Designing a helical binder for the response regulatory domain of histidine kinase M

A single tyrosine lends its ring to a site otherwise made up largely of small hydrophobic residues, asparagines and lysines. The site belongs to the response regulatory domain of hybrid signal transduction histidine kinase M from Dictyostelium discoideum. Every structure and change in binding described here is computed, and none has been tested by experiment.

Target sequence: NILLVEDNLVNAKIAMTVLRKHNFRVELSKNGQLAMERIKQSHSSFDLILMDIHMPVMDGITCSKLTRKFETEHGLKHLPIIALTADATTGHKNLCLEAGCNEFMSKPLDYALLISLLKKLV

The binder has 72 residues and presents two helices joined by a loop.

Starting binder sequence: SRRERILERQLRRAQRLFEEREEIFNRLAAGDGDDGDEEEDQLLLFQANMMAKLNFRIQYVERELEKERAAQ

Each candidate adds several edits to the best design so far and is compared with it. Edited positions always belong to the binder.

1. With F18Y, A29N, L44R and M51L, predicted affinity falls. In the first helix, Tyr18 keeps the contact with target Val10, and Asn29 settles against target Thr17 and Lys21, bonding to the lysine through its backbone. In the second, Leu51 meets target Ile14 as methionine did, but Arg44 brings a positive charge close to target Lys21. That repulsion may contribute, as may binder Phe25 slipping off target Ile14. The starting design stays.

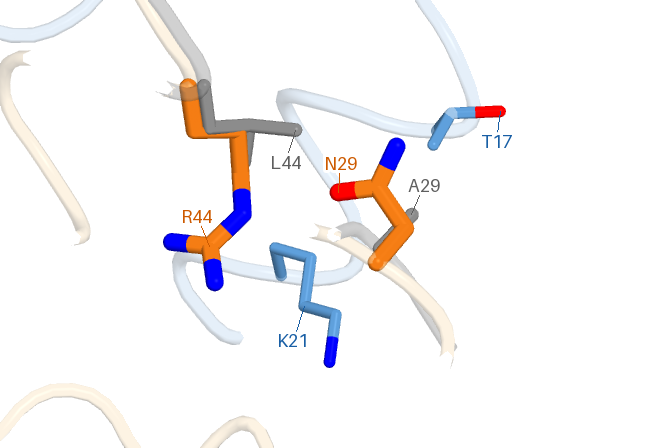
A29N and L44R beside target Thr17 and Lys21, with old side chains gray, new ones orange and target residues blue. In every panel, a dashed line is a polar contact in that particular model; the discussion ignores those that don't recur across predictions.

2. E22Y, A48Y, N55W and F56K bring a steep fall in predicted affinity. No reliable binding arrangement emerges, so only the old contacts offer clues. Glu22, in the first helix, formed a salt bridge with target Lys13. Along the second, Ala48 rested on target Tyr111, Asn55 hydrogen-bonded to target Asn8 and Asn11, and Phe56 lay on target Ala86 and Pro108. The edits disturb too much at once to single out a cause.

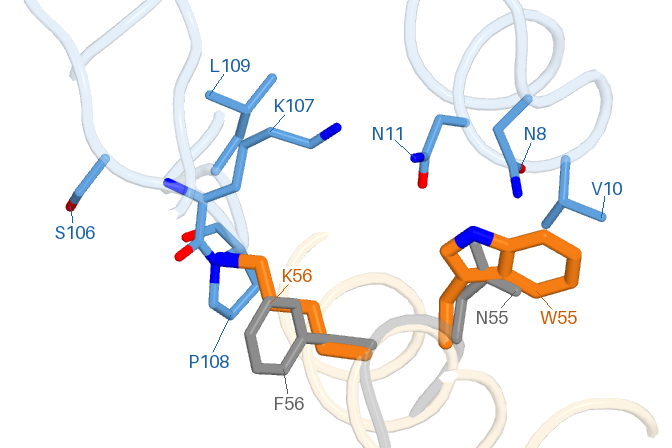
N55W and F56K, laid onto the earlier design's pose, with target Asn8, Val10, Asn11 and Ser106 through Leu109.

3. The candidate carrying E22D, F25D, L28Q and F56L falls far in predicted affinity. None of the three new first-helix residues holds a steady contact. The shorter Asp22 gives up the salt bridge to target Lys13, and Asp25 abandons the patch of target Ile14, Thr17 and Val18 that phenylalanine covered. Leu56 retains target Pro108 but loses Ala86. Burying a carboxylate against nonpolar surface is costly, which makes F25D a plausible contributor.

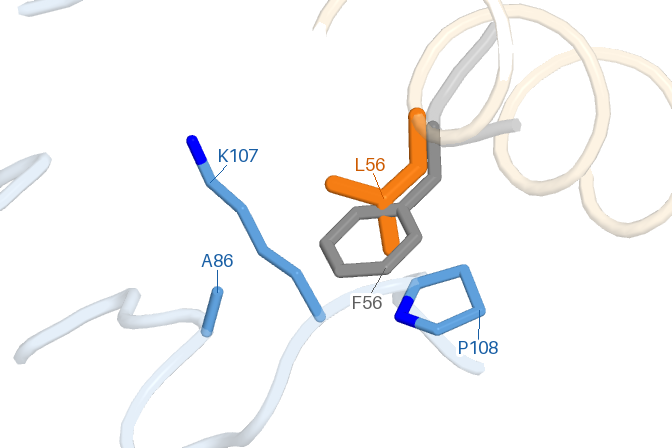
F56L with target Ala86, Lys107 and Pro108.

4. L28I, L44F, A48G and K53R leave predicted affinity essentially unchanged. Leu44 lay only against target Lys21, whereas Phe44 also reaches Thr17 and Val18, and binder Phe18 picks up target Ile14. Gly48, lacking alanine's methyl group, merely grazes target Tyr111. Ile28 remains peripheral, and Arg53 rests on target Pro108 as lysine did. Gains and losses may cancel, and the starting design is retained.

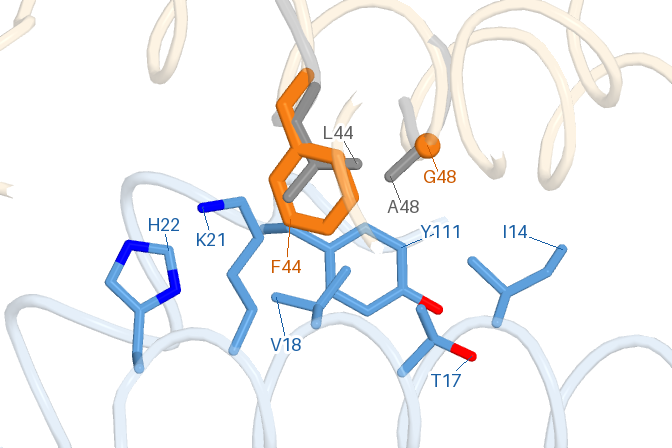
L44F and A48G with target Ile14, Thr17, Val18, Lys21, His22 and Tyr111.

5. Predicted affinity drops sharply with L44M, A48V and F56P. All three lie in the second helix, and the model finds no convincing placement for the binder. Proline removes the ring that covered target Ala86 and Pro108, and it cannot donate the backbone hydrogen bond a helix needs. Valine also adds bulk facing target Tyr111. Either could be responsible.

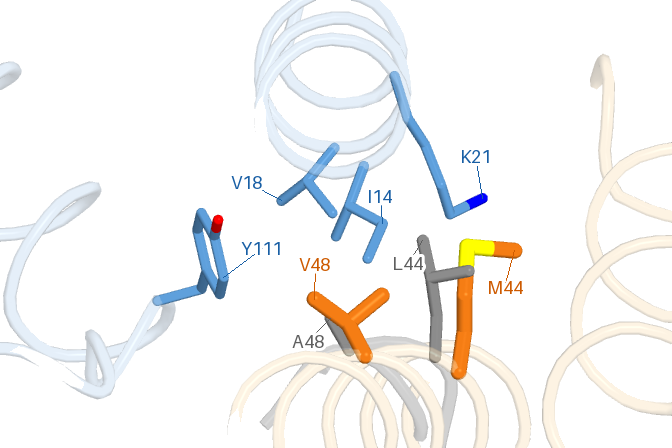
A48V and L44M with target Ile14, Val18, Lys21 and Tyr111.

6. L28Q, D41Y, L45Y and N55P lower predicted affinity greatly. Early in the second helix, Tyr41 trades a hydrogen bond to target His22 for packing on Lys21 and His22. Tyr45 bonds to that histidine and extends leucine's reach to target Val18 and Ile115, while Gln28 stays peripheral. Further along, however, Pro55 loses the bonds to target Asn8 and Asn11. Binder Asn49 no longer bonds to target Asp110, and the salt bridge to target Lys13 breaks, although binder Glu40 forms one with Lys21. Added packing at one end apparently cannot repay the polar pairings lost elsewhere.

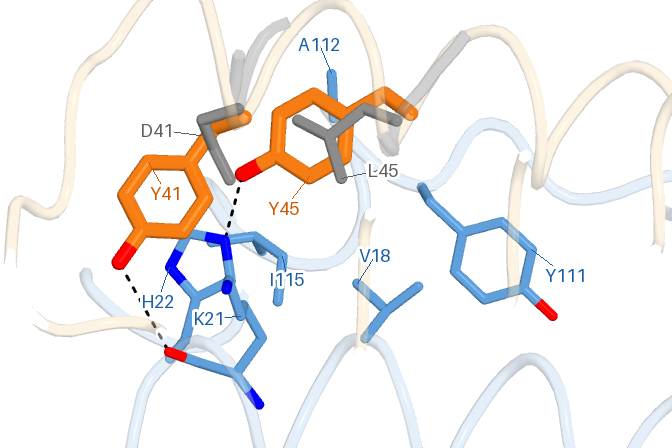
L45Y and D41Y with target Val18, Lys21, His22, Tyr111, Ala112 and Ile115.

7. With G31I, G36M, E38Q and L44F, predicted affinity rises. In the loop, Ile31 forms a backbone hydrogen bond to target Lys21, which glycine only brushed, and Met36 newly packs on the same lysine. Phe44 again spreads over target Thr17, Val18 and Lys21, while Gln38 stays clear of the target. A lysine offers both a charged tip and a hydrocarbon stem, and these edits seem to exploit both, though their shares cannot be separated. All four carry forward in the new best design so far.

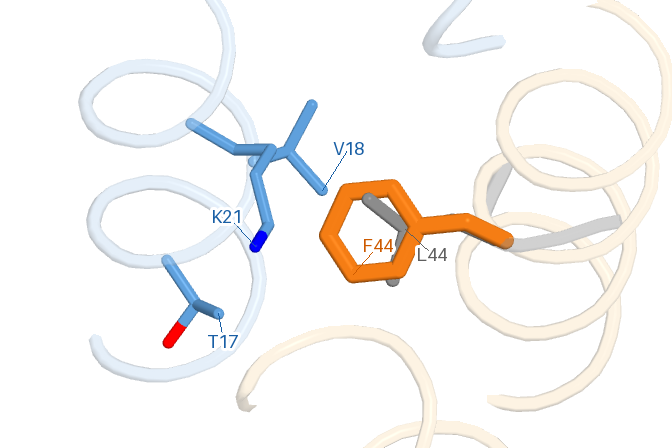
L44F with target Thr17, Val18 and Lys21.

8. A29F, F44P, A48Q and F56M produce a large fall in predicted affinity. The complex has no dependable modeled geometry. Pro44 removes the ring from target Thr17, Val18 and Lys21 and probably distorts the second helix. Larger side chains also replace Ala29, whose backbone bonded to target Lys21, and Ala48, beside target Tyr111. Met56 removes another ring, so several causes are possible.

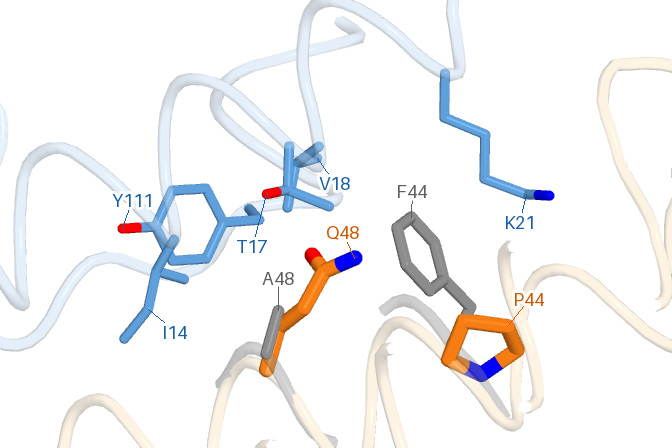
A48Q and F44P with target Ile14, Thr17, Val18, Lys21 and Tyr111.

9. After F25D, I31V, A48G and K53R, predicted affinity is far lower. Asp25 only skims target Thr17, where phenylalanine covered Thr17 and Val18, and Val31 loses the loop's backbone bond to target Lys21. Gly48 and Arg53 behave as in candidate 4, whose predicted affinity held level. Suspicion therefore rests mainly on the other two edits, particularly F25D, which also accompanied the fall in candidate 3.

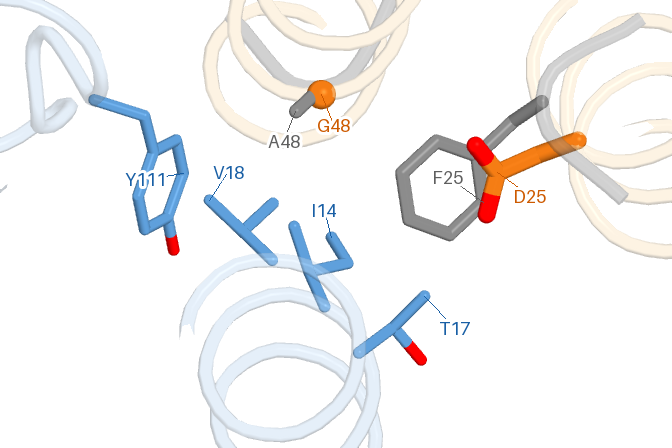
F25D and A48G with target Ile14, Thr17, Val18 and Tyr111.

10. E22R, A48E and K53R send predicted affinity down steeply. No trustworthy complex is obtained. Arg22 puts a positive charge where glutamate paired with target Lys13, and Glu48 puts a long, charged side chain where a methyl group met target Tyr111. Both look like poorer matches than Arg53, which preserved the contact with target Pro108 in candidates 4 and 9.

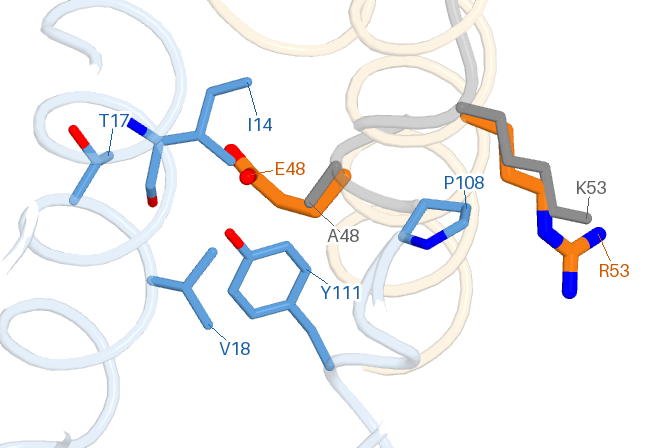
A48E and K53R with target Ile14, Thr17, Val18, Pro108 and Tyr111.

11. For M36R, F44Q and A48V, the fall in predicted affinity is large. Arg36 replaces methionine's packing on target Lys21 with a nearby like charge, and Gln44 gives up nearly all the surface that phenylalanine covered. Binder Ile31 loses its bond to the lysine, and Phe25 leaves target Val18. Val48 does reach target Ile14 and Val18 as well as Tyr111, but this seemingly cannot offset the disruption around the lysine.

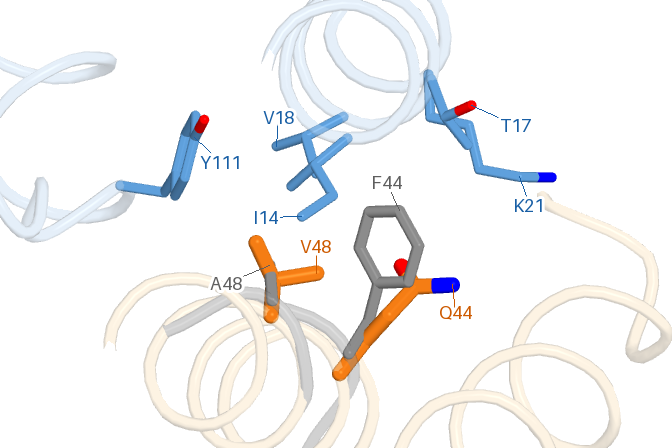
A48V and F44Q with target Ile14, Thr17, Val18, Lys21 and Tyr111.

12. D32P, G33N and D37T raise predicted affinity. All three sit in the loop. Gly33 hardly met target Lys21, but Asn33 packs against it and hydrogen-bonds to both its backbone and its side chain, as an amide able to donate and accept can do. Pro32 remains marginal and Thr37 makes no steady contact. The asparagine offers the clearest explanation, although proline may help by restricting the loop's motion. This becomes the best design so far, with all three edits retained.

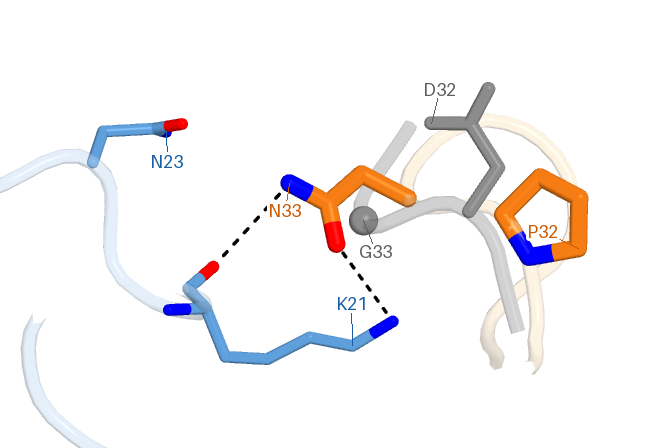
G33N and D32P with target Lys21 and Asn23.

13. Predicted affinity falls a long way with D41P, A52R, N55H and F56Y, all in the second helix. Where alanine made only glancing contact, Arg52 forms a salt bridge with target Glu6, bonds to Tyr111 and packs on Asn11 and Leu109, but it also nears the positive target Lys107. His55 keeps the bond to target Asn8 and loses that to Asn11. Pro41 gives up target His22, and Tyr56 leaves target Ala86 and Pro108. The arginine may win its contacts at its neighbors' expense.

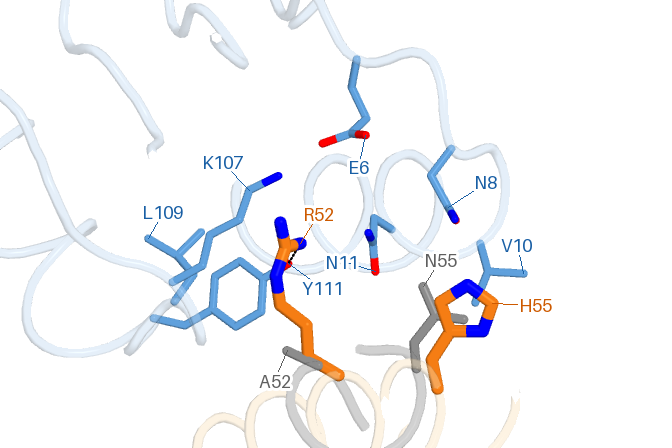
A52R and N55H with target Glu6, Asn8, Val10, Asn11, Lys107, Leu109 and Tyr111.

14. F25W, P32E and M51W give much lower predicted affinity. Trp25 covers target Ile14 and Thr17 instead of Thr17 and Val18, while Trp51 meets Ile14 as methionine did. Binder Phe18, which touches Ile14 in the best design so far, loses that contact. In the loop, Glu32 forms no salt bridge, and Asn33 loses its bond to the side chain of target Lys21. The bulky rings may crowd the interface, or the loop may miss its proline.

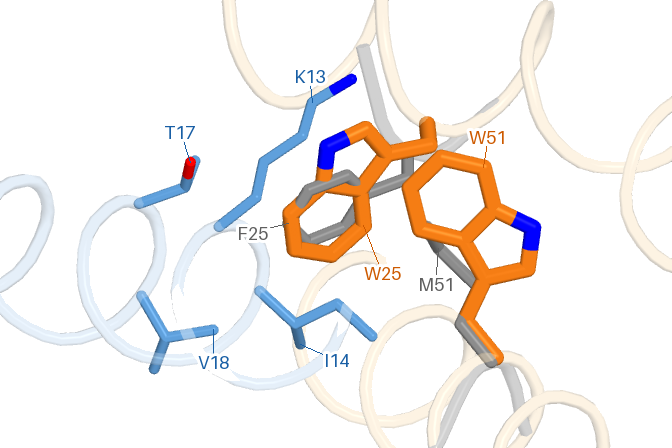
F25W and M51W with target Lys13, Ile14, Thr17 and Val18.

15. With N26D, D41K and Q59E, predicted affinity stays about level. Asp26, in the first helix, gains a salt bridge with target Lys13, and Glu59, in the second, gains a hydrogen bond to target Asn8. Lys41 loses aspartate's bond to target His22, on which binder Leu45 now packs. These changes may balance, or the new polar pairs may merely replace bonds to water. The edits are not carried forward.

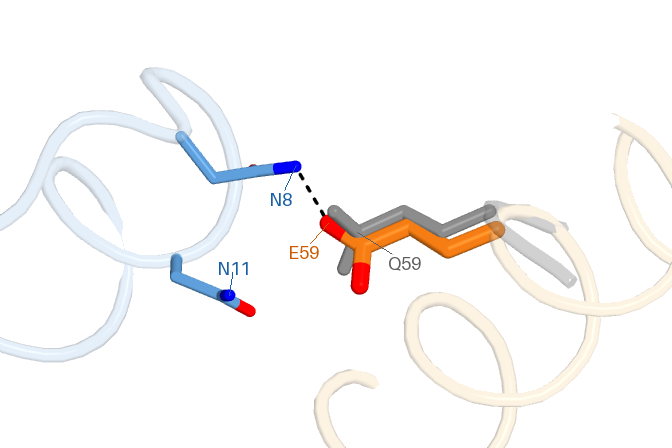
Q59E with target Asn8 and Asn11.

16. F18Y, N33W and A48L cause a severe fall in predicted affinity. The binder's position on the target becomes uncertain. Trp33 removes the amide that bonded to target Lys21, Leu48 enlarges the side chain facing target Tyr111, and Tyr18 adds a hydroxyl to the ring that covered target Val10 and Ile14. Crowding at position 48 would fit the earlier candidates, but no variant isolates it.

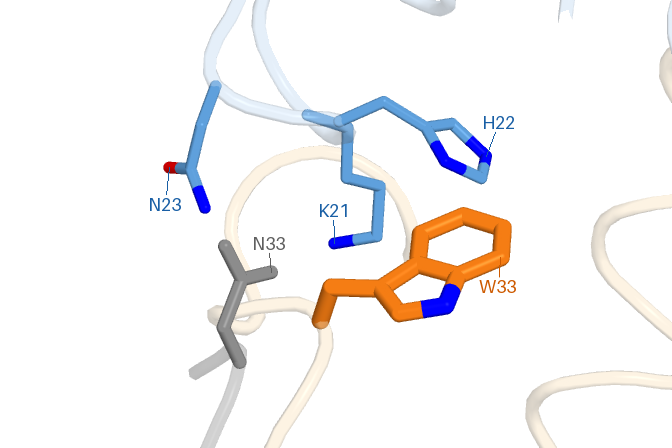
N33W with target Lys21, His22 and Asn23.

17. The combination of F25M, L45K, N49L and N55G lowers predicted affinity sharply. Met25 keeps target Thr17 but loses Val18, while Lys45 keeps target Ala112 and adds His22. Leu49 cannot reproduce asparagine's hydrogen bonds to target Asp110 and the backbone of Tyr111. Gly55 loses target Asn8, Val10 and Asn11, although binder Gln59 now bonds to Asn8. Removing both amides probably deprives the second helix of its polar anchors.

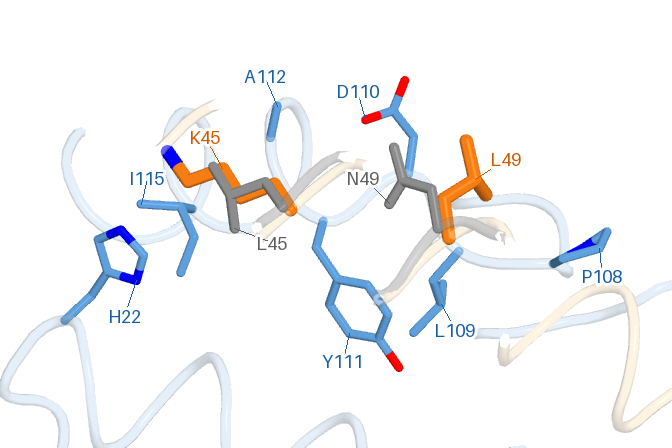
N49L and L45K with target His22, Pro108 through Ala112, and Ile115.

18. With A29V, P32L and L45Y, predicted affinity ends up far lower. Tyr45 bonds to target His22 and packs on Tyr111 and Ala112, Leu32 lies against target Lys21, and binder Asp41 gains a salt bridge to that lysine. Yet Val29 exchanges its backbone bond to Lys21 for packing on target Thr17. Binder Ile31 loses its bond to the lysine, Asn33 its bond to the lysine's backbone, and Phe25 its contact with target Val18. The loop's fit appears to matter more than the added contacts.

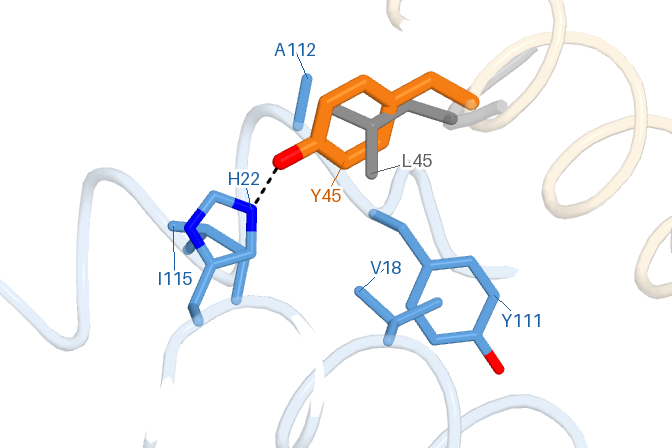
L45Y with target Val18, His22, Tyr111, Ala112 and Ile115.

19. Predicted affinity falls with F18Y, F25H, N33S and L45M. Met45 broadens the contact with target Ala112 to include His22, Tyr111 and Ile115, but the other positions all give something up. Tyr18 loses target Ile14, His25 loses target Val18, and the shorter Ser33 holds only the backbone of target Lys21. Thinner hydrophobic cover and a looser loop are likely contributors.

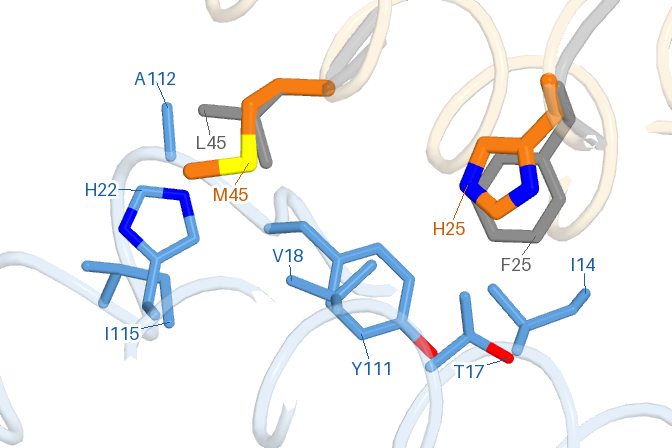
L45M and F25H with target Ile14, Thr17, Val18, His22, Tyr111, Ala112 and Ile115.

The best design overall is candidate 12, which carries G31I, D32P, G33N, G36M, D37T, E38Q and L44F. Its predicted affinity exceeds that of the starting design, and its interface is modeled with confidence.

Final binder sequence: SRRERILERQLRRAQRLFEEREEIFNRLAAIPNDDMTQEEDQLFLFQANMMAKLNFRIQYVERELEKERAAQ

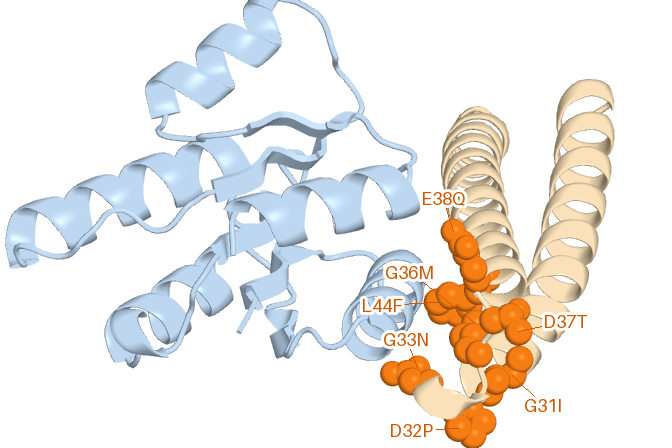
The whole final complex, with the target pale blue, the binder pale orange and the side chains that differ from the start as orange spheres.

The predictions favor a binder that surrounds target Lys21, with backbone hydrogen bonds from positions 29 and 31, an asparagine at 33, and nonpolar packing from Met36 and Phe44. They favor phenylalanines at 18, 25 and 44 over target Val10, Ile14, Thr17 and Val18, supported by Met51, and another at 56 over target Ala86 and Pro108. Along the second helix, the preferred pattern is leucine at 45 against target Ala112, a small residue at 48 against Tyr111, and asparagines at 49 and 55 to bond with target Asp110, the Tyr111 backbone, Asn8 and Asn11.

Because edits always come in groups, each preference is an inference. The features to avoid, on these predictions, are positive charge close to target Lys21 or Lys13, a polar or oversized residue at binder position 25, anything larger than alanine at 48, and proline in the second helix. Extra contacts are not expected to help when they cost the binder its established hydrogen bonds and hydrophobic packing.